Target, a plastocyanin from Betaproteobacteria: MRPLSRVSPRHLVRRLVAAGCTALSVVWAPNLPAQDRAVTTIDSDGVQRIAIVGGSYFFRPDRILAKAGQPLHLIVRMEEGIVPHRFVLDGPDGKPVADIELATTPKTVQIDLPPGRYSYTCPNRLLMFKSHRERGMSGTLEIRN
Starting binder, a 91-residue minibinder: MPRRFRRRFDELGELFEQLEQLISRLFRDLDARRDRRRFERILRRFERRLRRLERRPPRMSREDRGVLRVFQRLYRALRRMYARRLRRRRQ

Predicted complex (target, then binder):
């Protein structure tokens, strides 16, 4: 189940009031599992590694916290699907620092970047459809001391 | 929102979005039987609409012909992906 785009997202405003099925407190889209946060760890060789999976129209995880001063390897891939995707990582100044075409087999993006808030998106756009970024295919990478 | 889909392509765009969602669900095996039946039905509608436009293109601009070619490629890609998904299910 998953698209996020759902459709709905435009506005989850108010949520469903009451009816909770399980309810829950949390309201909303069924589920989108939150497209999660992740916090990297530093491997024994001094490198932080984290996998990122893209699909239509998401990145998972969509929020990453990593430590500055240690190399970071992003292992990126996409799910099977008909629509091509890219992984474009922009620095805080908006300039791209990586731009990779995704495949179902993983590709590694090796980066060693200063502290800052970076963003990754898929900018692809087919015809007059909304771009994948406009449909929600984005995430953030925060690198902290 | 801009009126980017010309009226003649609106239905193809809507059908493609549905097919894209269904092919993604099929590769995740979420509800394969229902999703397969719906995918096949919608794919037939997509093909019929596409063929209708192909037969009567006399007043298409260069840009519209480009849009048509993209939908033709998308149709072929959808068919290939679906055939691949069916073969995987046997494994």
């Amino acid at each position: 189940m998953r698209p996020l785009s759902r459709v709905s997202p435009r506005h989850l405003v108010r949520r469903l009031v009451a009816a909770g099925c399980t309810a829950l407190s949390v309201v909303w889209a069924p589920n989108l599992p939150a497209q999660d946060r992740a916090v990297t760890t530093i491997d024994s060789d001094g490198v932080q590694r984290i996998a990122i999976v893209g699909g239509s129209y998401f990145f998972r995880p969509d929020r990453i916290l990593a430590k500055a001063g240690q190399p970071l390897h992003l292992i990126v891939r996409m799910e099977e699907g008909i629509v091509p995707h890219r992984f474009v990582l922009d620095g805080p100044d908006g300039k791209p620092v990586a731009d990779i075409e995704l495949a179902t087999t993983p590709k590694t993006v090796q980066i060693d970047l200063p502290p800052g808030r970076y963003s990754y998106t898929c900018p692809n756009r087919l015809l007059m459809f909304k771009s994948h970024r406009e449909r929600g295919m984005s995430g953030t990478l925060e690198i902290r001391n | 929102m801009p009126r980017r889909f010309r009226r003649r392509f609106d239905e193809l765009g809507e059908l493609f979005e549905q097919l894209e969602q269904l092919i993604s669900r099929l590769f995740r095996d979420l509800d394969a039987r229902r999703d397969r039946r719906r995918f096949e039905r919608i794919l037939r509608r997509f093909e019929r609409r596409l063929r209708r436009l192909e037969r009567r293109p006399p007043r298409m601009s260069r840009e519209d012909r480009g849009v048509l070619r993209v939908f033709q490629r998308l149709y072929r890609a959808l068919r290939r992906m679906y055939a691949r998904r069916l073969r995987r299910r046997r494994q």

Plastocyanins are small copper proteins that carry electrons. The structures and every change in binding described here are a computational model's predictions; nothing has been measured.

The binder lays two of its helices, helix 1 and helix 3, against the target. The surface they meet is mixed. One part is greasy: I82 and V83 in one target loop, and L126, L127 and M128 in another. Close by are polar and charged groups: S56, Y57 and the acidic pair E79 and E80. In the starting model, the binder's F16 sits on the target's I82 and L126, while its V67, V70 and F71 cover L127. Its E20 hydrogen-bonds to S56 and Y57, S24 hydrogen-bonds to E79, and R84 and R88 both form salt bridges with E80. This design is the first current lead.

## Mutant 1: Q21→Y + V70→Y

Predicted affinity decreases, and the current lead stays. Q21, on helix 1, has no lasting contact with the target, whereas V70, on helix 3, rests against the target's L127. The model finds no reliable placement for either tyrosine. Tyrosine is much larger than valine and carries a polar hydroxyl, so it may suit the greasy spot at L127 poorly, but the pair leaves the blame unassigned.

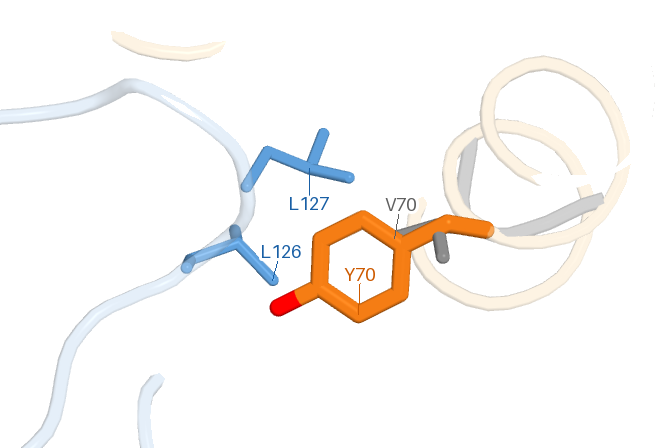
V70→Y laid onto the earlier pose, with the old side chain gray, the new one orange and the target's L126 and L127 blue. Only one of the repeated predictions is pictured each time, with dashes for its possible hydrogen bonds; some don't hold up in repeat predictions, and the text doesn't count them.

## Mutant 2: G13→W + E17→H

Predicted binding is unchanged, so the current lead stays. Both positions are on helix 1, where G13 just reaches the target's F129 and E17 just reaches its R135. In the new model, W13 covers L126 and F129, and H17 lies against Y57 and R135 and hydrogen-bonds to R135. These added contacts alone don't explain the flat result. The whole pose also shifts, which may cancel what they bring.

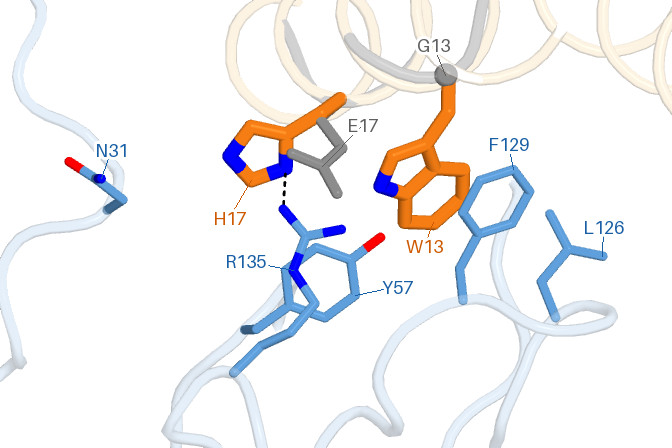
G13→W and E17→H, with the old binder laid onto the new pose, near the target's N31, Y57, L126, F129 and R135.

## Mutant 3: F16→L + R28→Y

This is a poorer predicted binder than the current lead, which is kept. F16 is the helix 1 phenylalanine on the target's I82 and L126; R28, further along the same helix, only grazes E79. Neither new side chain is placed with confidence. Leucine is still greasy but smaller and not aromatic, so it may cover less of the patch. Tyrosine at 28 also gives up a positive charge near an acidic residue, and the two effects can't be separated.

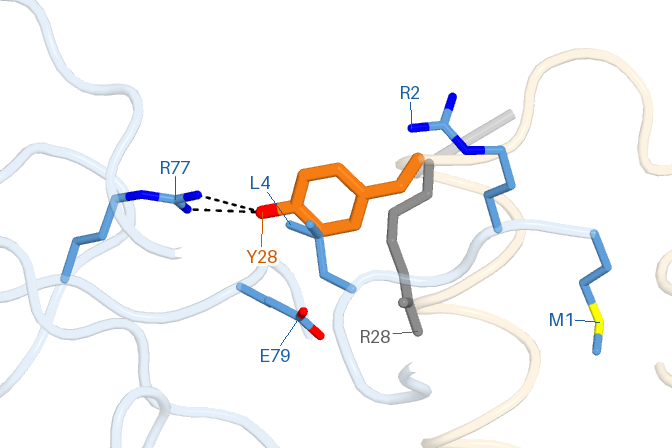
R28→Y beside the target's M1, R2, L4, R77 and E79.

## Mutant 4: R28→Q + R84→I

Predicted binding is unchanged, and the current lead stays. Both substitutions remove a positive charge facing the target's acidic pair: R28 lies near E79, and R84, on helix 3, forms a salt bridge with E80. Neither Q28 nor I84 makes a lasting contact. Losing a salt bridge at no predicted cost is surprising, and the contacts don't explain it. The binder also sits differently here, so the comparison is not like for like.

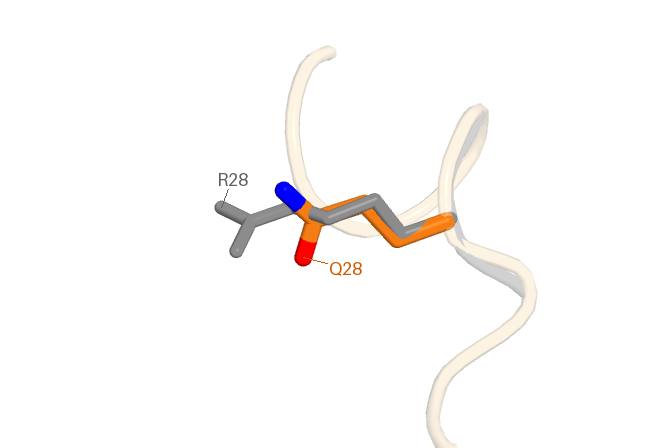
R28→Q, with the old binder laid onto the new pose; no target residue is close enough to be drawn.

## Mutant 5: R25→T + F71→E

Predicted affinity decreases sharply, and the current lead stays. R25 has no lasting contact with the target, but F71, on helix 3, sits on its L127. The model can't place either replacement reliably. Glutamate puts a negative charge where a greasy ring met a greasy side chain, which is a plausible source of the loss, though R25→T came with it.

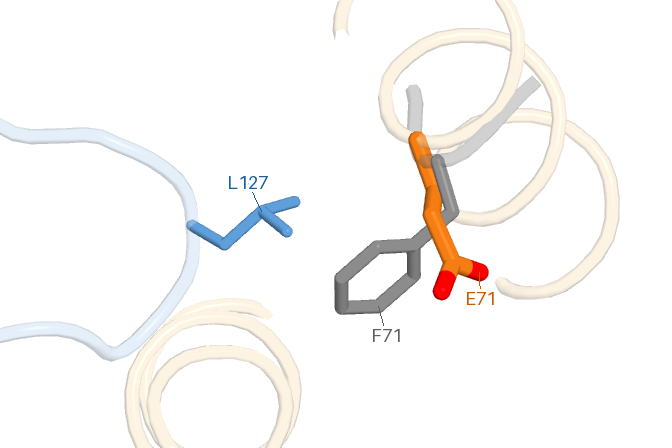
F71→E laid onto the earlier pose, facing the target's L127.

## Mutant 6: R4→Y + F71→D

The pair is predicted to diminish binding, so the current lead is retained. R4 lies in the loop before helix 1 and has no lasting contact; F71 is again the residue on the target's L127. No trustworthy position emerges for Y4 or D71. Aspartate is charged and small, so it probably can't replace the phenylalanine's greasy surface, but the model doesn't test it alone.

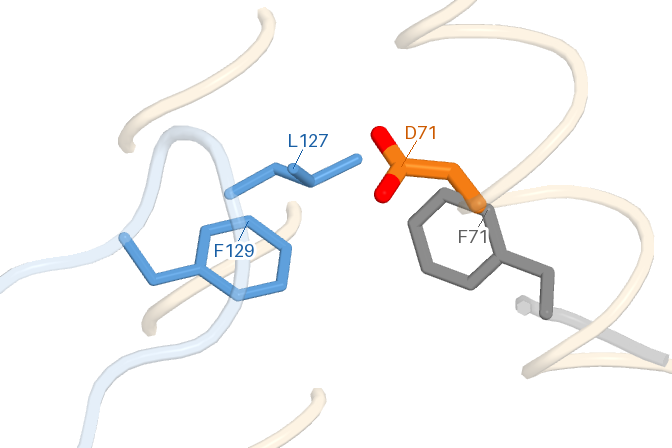
F71→D near the target's L127 and F129.

## Mutant 7: E20→K + F71→Y

Predicted binding is greatly reduced, and the current lead stays. E20, on helix 1, hydrogen-bonds to the target's S56 and Y57 and rests on Y57 and V83, while F71 covers L127. Both replacements are left without a dependable placement. Lysine reverses the charge at 20, and tyrosine adds a hydroxyl to the ring at 71. Either could hurt, and nothing here says which matters more.

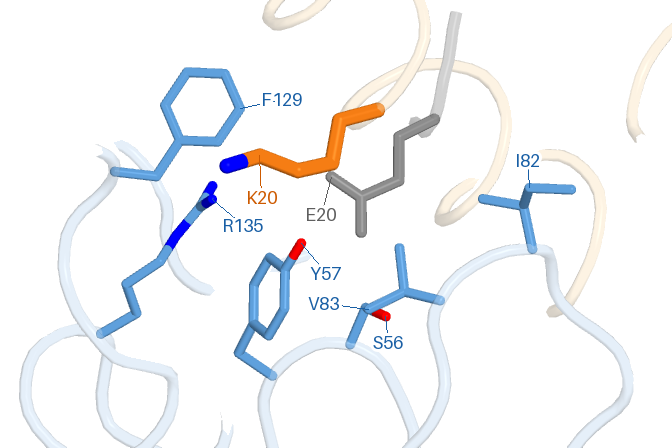
E20→K laid onto the earlier pose, among the target's S56, Y57, I82, V83, F129 and R135.

## Mutant 8: F16→H + E20→W

Against the current lead, which remains in place, this is a poorer predicted binder. The substitutions hit two neighboring helix 1 contacts: F16 on the target's I82 and L126, and E20 with its hydrogen bonds to S56 and Y57. The model is unsure where H16 and W20 go. Histidine is more polar than phenylalanine, and tryptophan has no carboxylate, so each position may lose the chemistry it had.

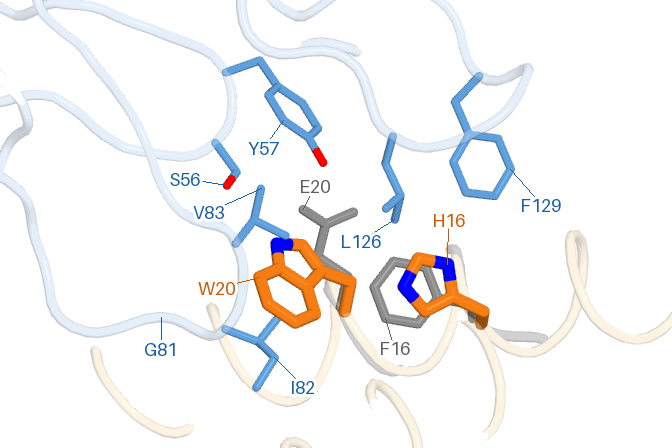
F16→H and E20→W laid onto the earlier pose, near the target's S56, Y57, G81, I82, V83, L126 and F129.

## Mutant 9: E17→A + F71→K

Predicted affinity decreases, and the current lead carries on. E17 lies at the edge of the target's R135, and F71 on its L127. Neither A17 nor K71 gets a confident position. Lysine sets a charge against greasy L127, a likely handicap. Alanine also removes a negative charge near R135, so the loss can't be pinned on one substitution.

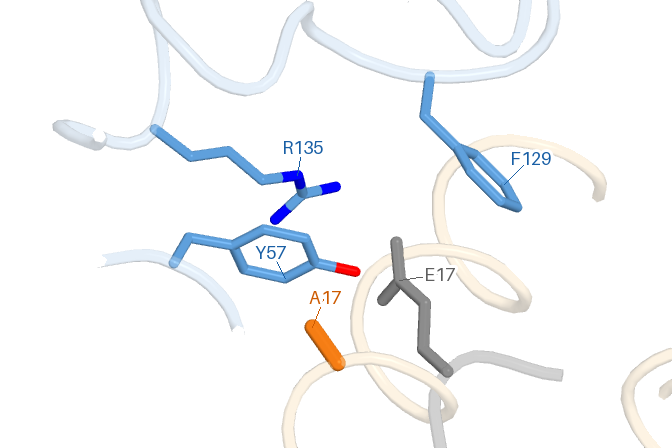
E17→A near the target's Y57, F129 and R135.

## Mutant 10: F16→E + R88→D

Predicted binding is reduced, leaving the current lead as it was. F16 covers the target's I82 and L126, and R88, on helix 3, forms a salt bridge with E80. The placement of both new side chains is uncertain. Each substitution brings in a negative charge, one on a greasy patch and the other opposite a glutamate, and both settings look unfavorable.

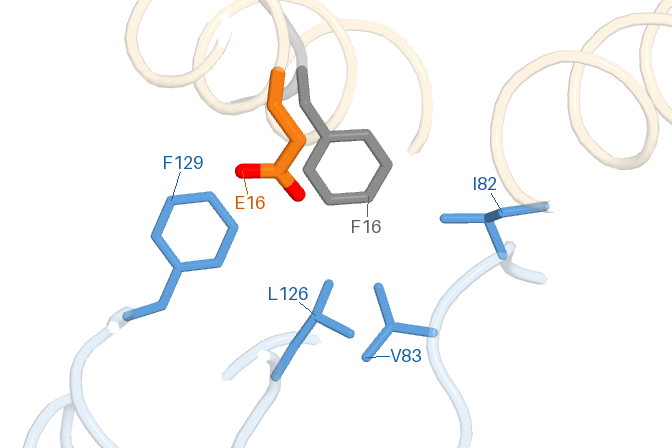
F16→E laid onto the earlier pose, near the target's I82, V83, L126 and F129.

## Mutant 11: F16→V + R28→W

The double substitution is predicted to diminish binding, and the current lead stays. F16 again starts on the target's I82 and L126, and R28 at the edge of E79. V16 and W28 both lack a reliable pose. Valine is greasy but much smaller than phenylalanine, so it may leave part of the patch uncovered; tryptophan, meanwhile, drops arginine's charge.

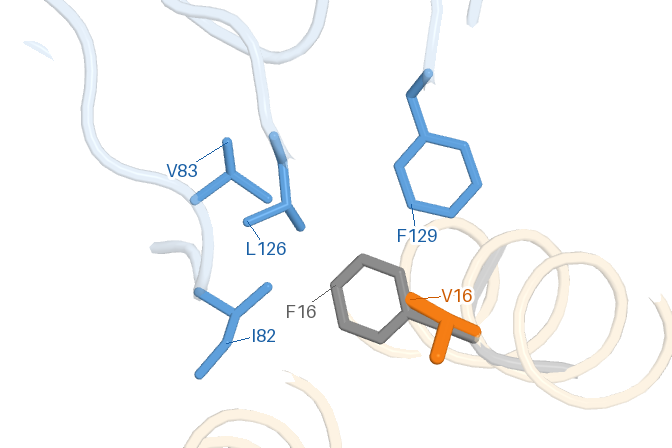
F16→V laid onto the earlier pose, near the target's I82, V83, L126 and F129.

## Mutant 12: F5→A + R84→T

This mutant is a poorer predicted binder, so the current lead is unchanged. F5, near the start of helix 1, rests on the target's M128, and R84 forms its salt bridge with E80. The model gives no firm placement for A5 or T84. Alanine keeps little of phenylalanine's greasy surface, which may matter here, but the lost charge at 84 could contribute too.

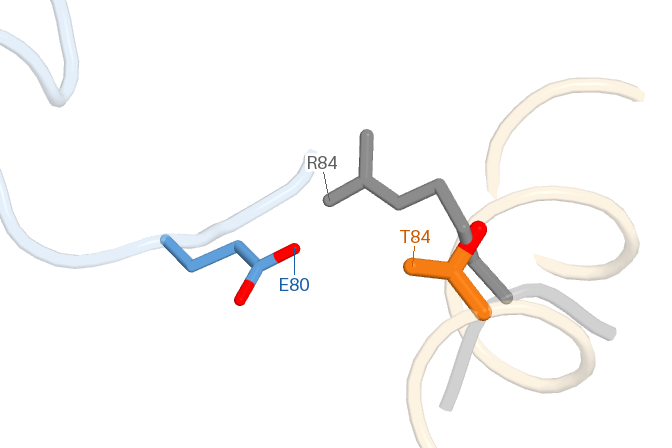
R84→T opposite the target's E80.

## Mutant 13: D10→E + V67→I

Predicted affinity increases, and this mutant becomes the current lead. D10, on helix 1, has no lasting contact, and E10 only skims the target's F129. On helix 3, V67 sits on L127, and I67 covers both L127 and M128. Isoleucine is slightly larger than valine and just as greasy, so the extra reach probably helps, though D10→E hasn't been tested apart from it.

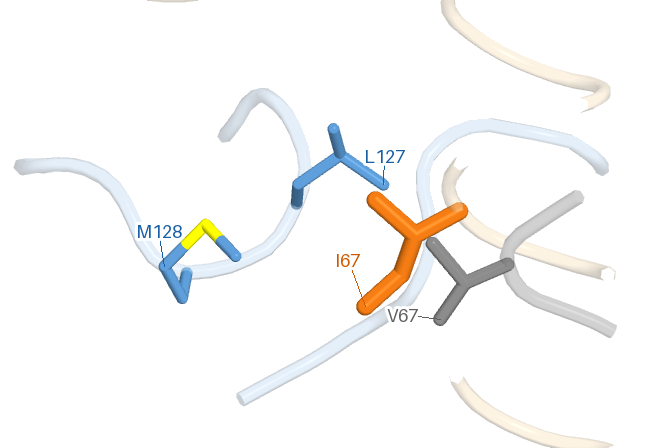
V67→I against the target's L127 and M128.

## Mutant 14: S24→N + M81→H

Predicted binding is reduced, and the current lead, with E10 and I67, stays. On helix 1, S24 hydrogen-bonds to the target's E79, and N24 has no steady contact. On helix 3, M81 lies against G81 and I82, while H81 touches E80 and I82. The lost hydrogen bond is a plausible cause, but swapping a greasy side chain for a more polar one beside I82 may also count.

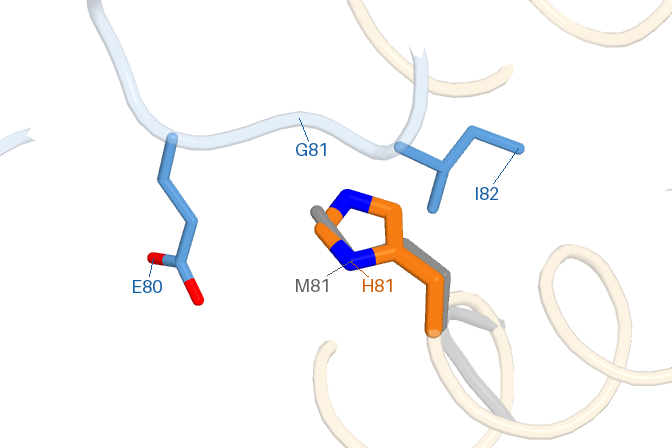
M81→H, with the old binder laid onto the new pose, near the target's E80, G81 and I82.

## Mutant 15: G13→Y + S24→Q

The pair is predicted to boost binding, and it becomes the current lead. G13 barely meets the target's F129, whereas Y13 covers L126, F129 and R135 and hydrogen-bonds to R135. S24 gives up its hydrogen bond to E79, and Q24 makes one to the backbone of S56 and rests on that residue. Tyrosine's mix of aromatic ring and hydroxyl appears well matched to a spot both greasy and polar, though Q24 may share in the gain.

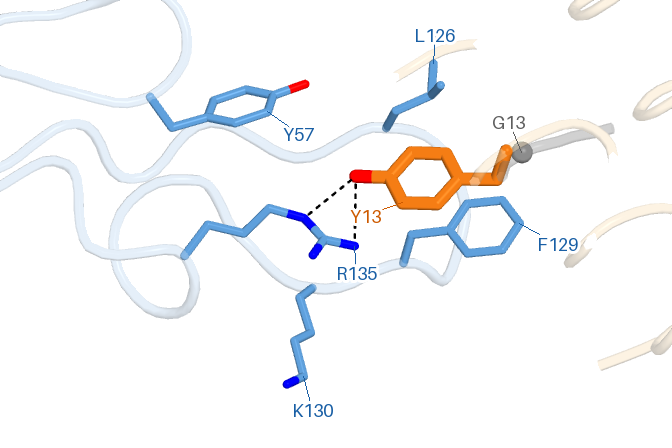
G13→Y near the target's Y57, L126, F129, K130 and R135.

## Mutant 16: R28→M + L78→W

Predicted affinity decreases sharply, and the current lead stays. In this lead, R28 forms a salt bridge with the target's E79, and M28 has no steady contact there. On helix 3, L78 sits on I82, as does W78. The binder's Q21 also loses a hydrogen bond to the backbone of S56. The missing salt bridge is one likely cost; tryptophan's bulk may be another.

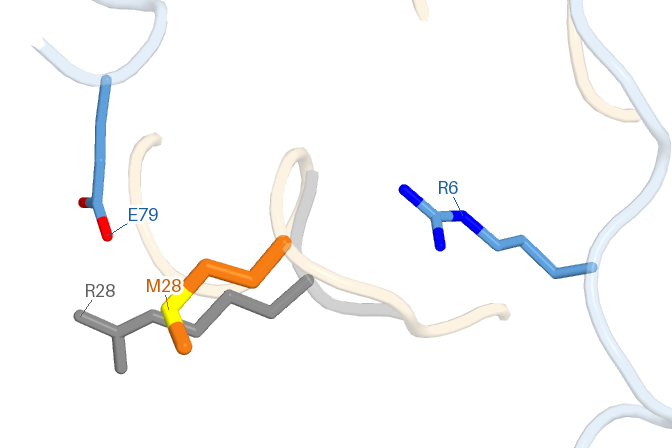
R28→M, with the old binder laid onto the new pose, near the target's R6 and E79.

## Mutant 17: R4→E + Q24→E

This is a better predicted binder and the new current lead. Residue 4 touches nothing on the target before or after. Q24 rests on S56 and hydrogen-bonds to its backbone; E24 keeps that bond, adds another to S56, and also lies against G55 and E79. Elsewhere, the binder's F9 gains contact with M128, and R28 with E79. The extra hydrogen bond probably helps, even with E79's like charge so near.

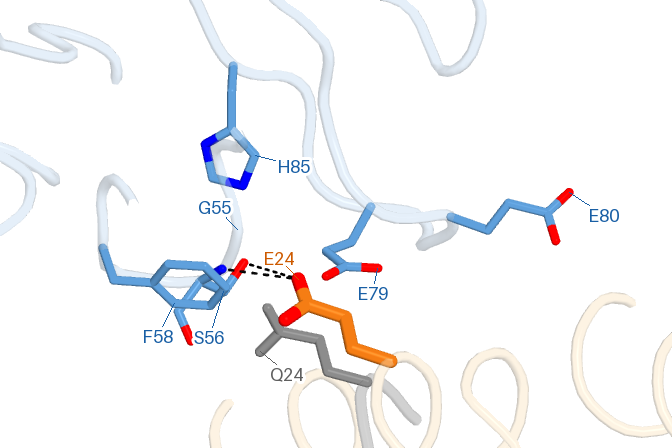
Q24→E near the target's G55, S56, F58, E79, E80 and H85.

## Mutant 18: F16→S + F27→Y

Predicted binding is greatly reduced, and the current lead holds. Both substitutions are on helix 1, where F16 now covers the target's I82 and V83, and F27 lies against E80. Neither S16 nor Y27 has a pose the model trusts. Serine is small and polar, so it likely gives up most of the greasy cover at 16, but Y27 may add to the loss.

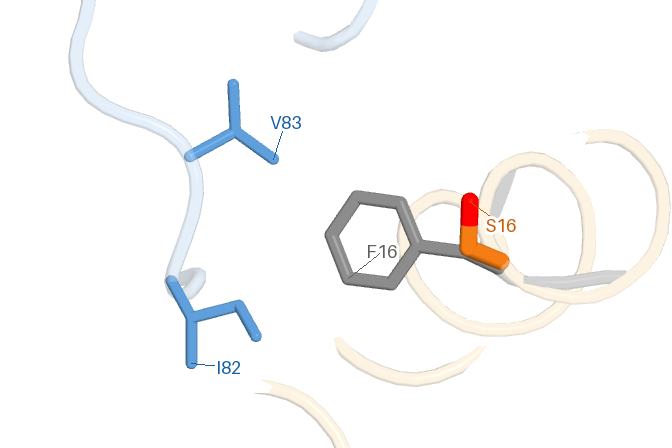
F16→S laid onto the earlier pose, near the target's I82 and V83.

## Mutant 19: D35→A + M81→A

Predicted affinity increases, and this mutant becomes the current lead. D35, on helix 2, has no lasting contact, and neither does A35. M81 rests on the target's E80, G81 and I82, while A81 only brushes I82. The binder's M1 and F9 also lose M128. Fewer contacts don't explain a gain. One possible factor is that the binder's R28 no longer sits close to the target's like-charged R60.

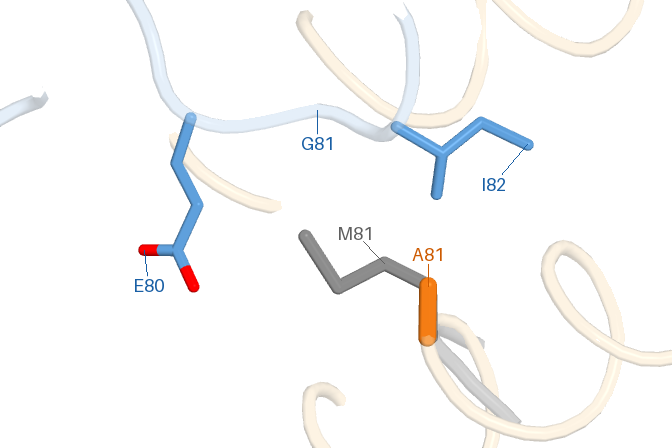
M81→A near the target's E80, G81 and I82.

## The final design

The last lead is the best design overall, and a far better predicted binder than the starting one. It carries R4→E, D10→E, G13→Y, S24→E, D35→A, V67→I and M81→A.

Final binder: MPREFRRRFEELYELFEQLEQLIERLFRDLDARRARRRFERILRRFERRLRRLERRPPRMSREDRGILRVFQRLYRALRRAYARRLRRRRQ

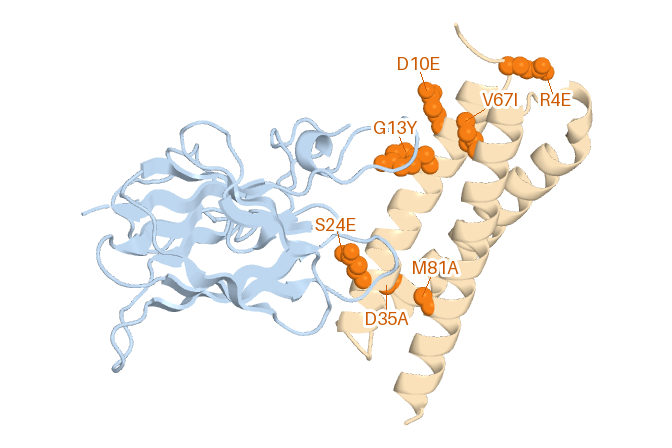
The whole final complex, with the target pale blue, the binder pale orange and the side chains that differ from the start shown as orange spheres.

## What this target wants from a binder

The predictions favor a greasy core flanked by well-placed charges. On helix 1, position 16 wants phenylalanine, which covers I82, V83 and L126 in the final model. Leucine, valine, histidine, glutamate and serine all come with losses there, though always beside a second substitution. On helix 3, F71 follows the same pattern: glutamate, aspartate, lysine and tyrosine all fare worse, again in pairs. Around it, medium-sized greasy side chains at 67, 70, 74 and 78 suit L126, L127, M128 and I82. Isoleucine at 67 appears in a gain, while tyrosine at 70 and tryptophan at 78 appear in losses.

The polar rim rewards matched chemistry. Position 13 favors tyrosine, which meets L126, F129 and R135; tryptophan there, paired with E17→H, brings no predicted change. Position 24 favors a side chain that reaches S56, as glutamine and then glutamate do, whereas asparagine finds no steady contact. Glutamate also looks worth keeping at 20, where it hydrogen-bonds to the backbones of I82 and V83 in the final model, and at 17, where it pairs with R135.

Opposite the acidic E79 and E80, arginine at 28, 84 and 88 is the cautious choice. The evidence is mixed, because R28→Q + R84→I leaves predicted binding unchanged in a different pose. At 81, contact matters less than expected, since alanine appears in a gain and histidine in a loss.

What to avoid, then, is charge or small polar groups on the greasy patch, oversized rings on helix 3, and negative charge facing E80. Most of these substitutions were made in pairs, so each lesson is best tested again on its own.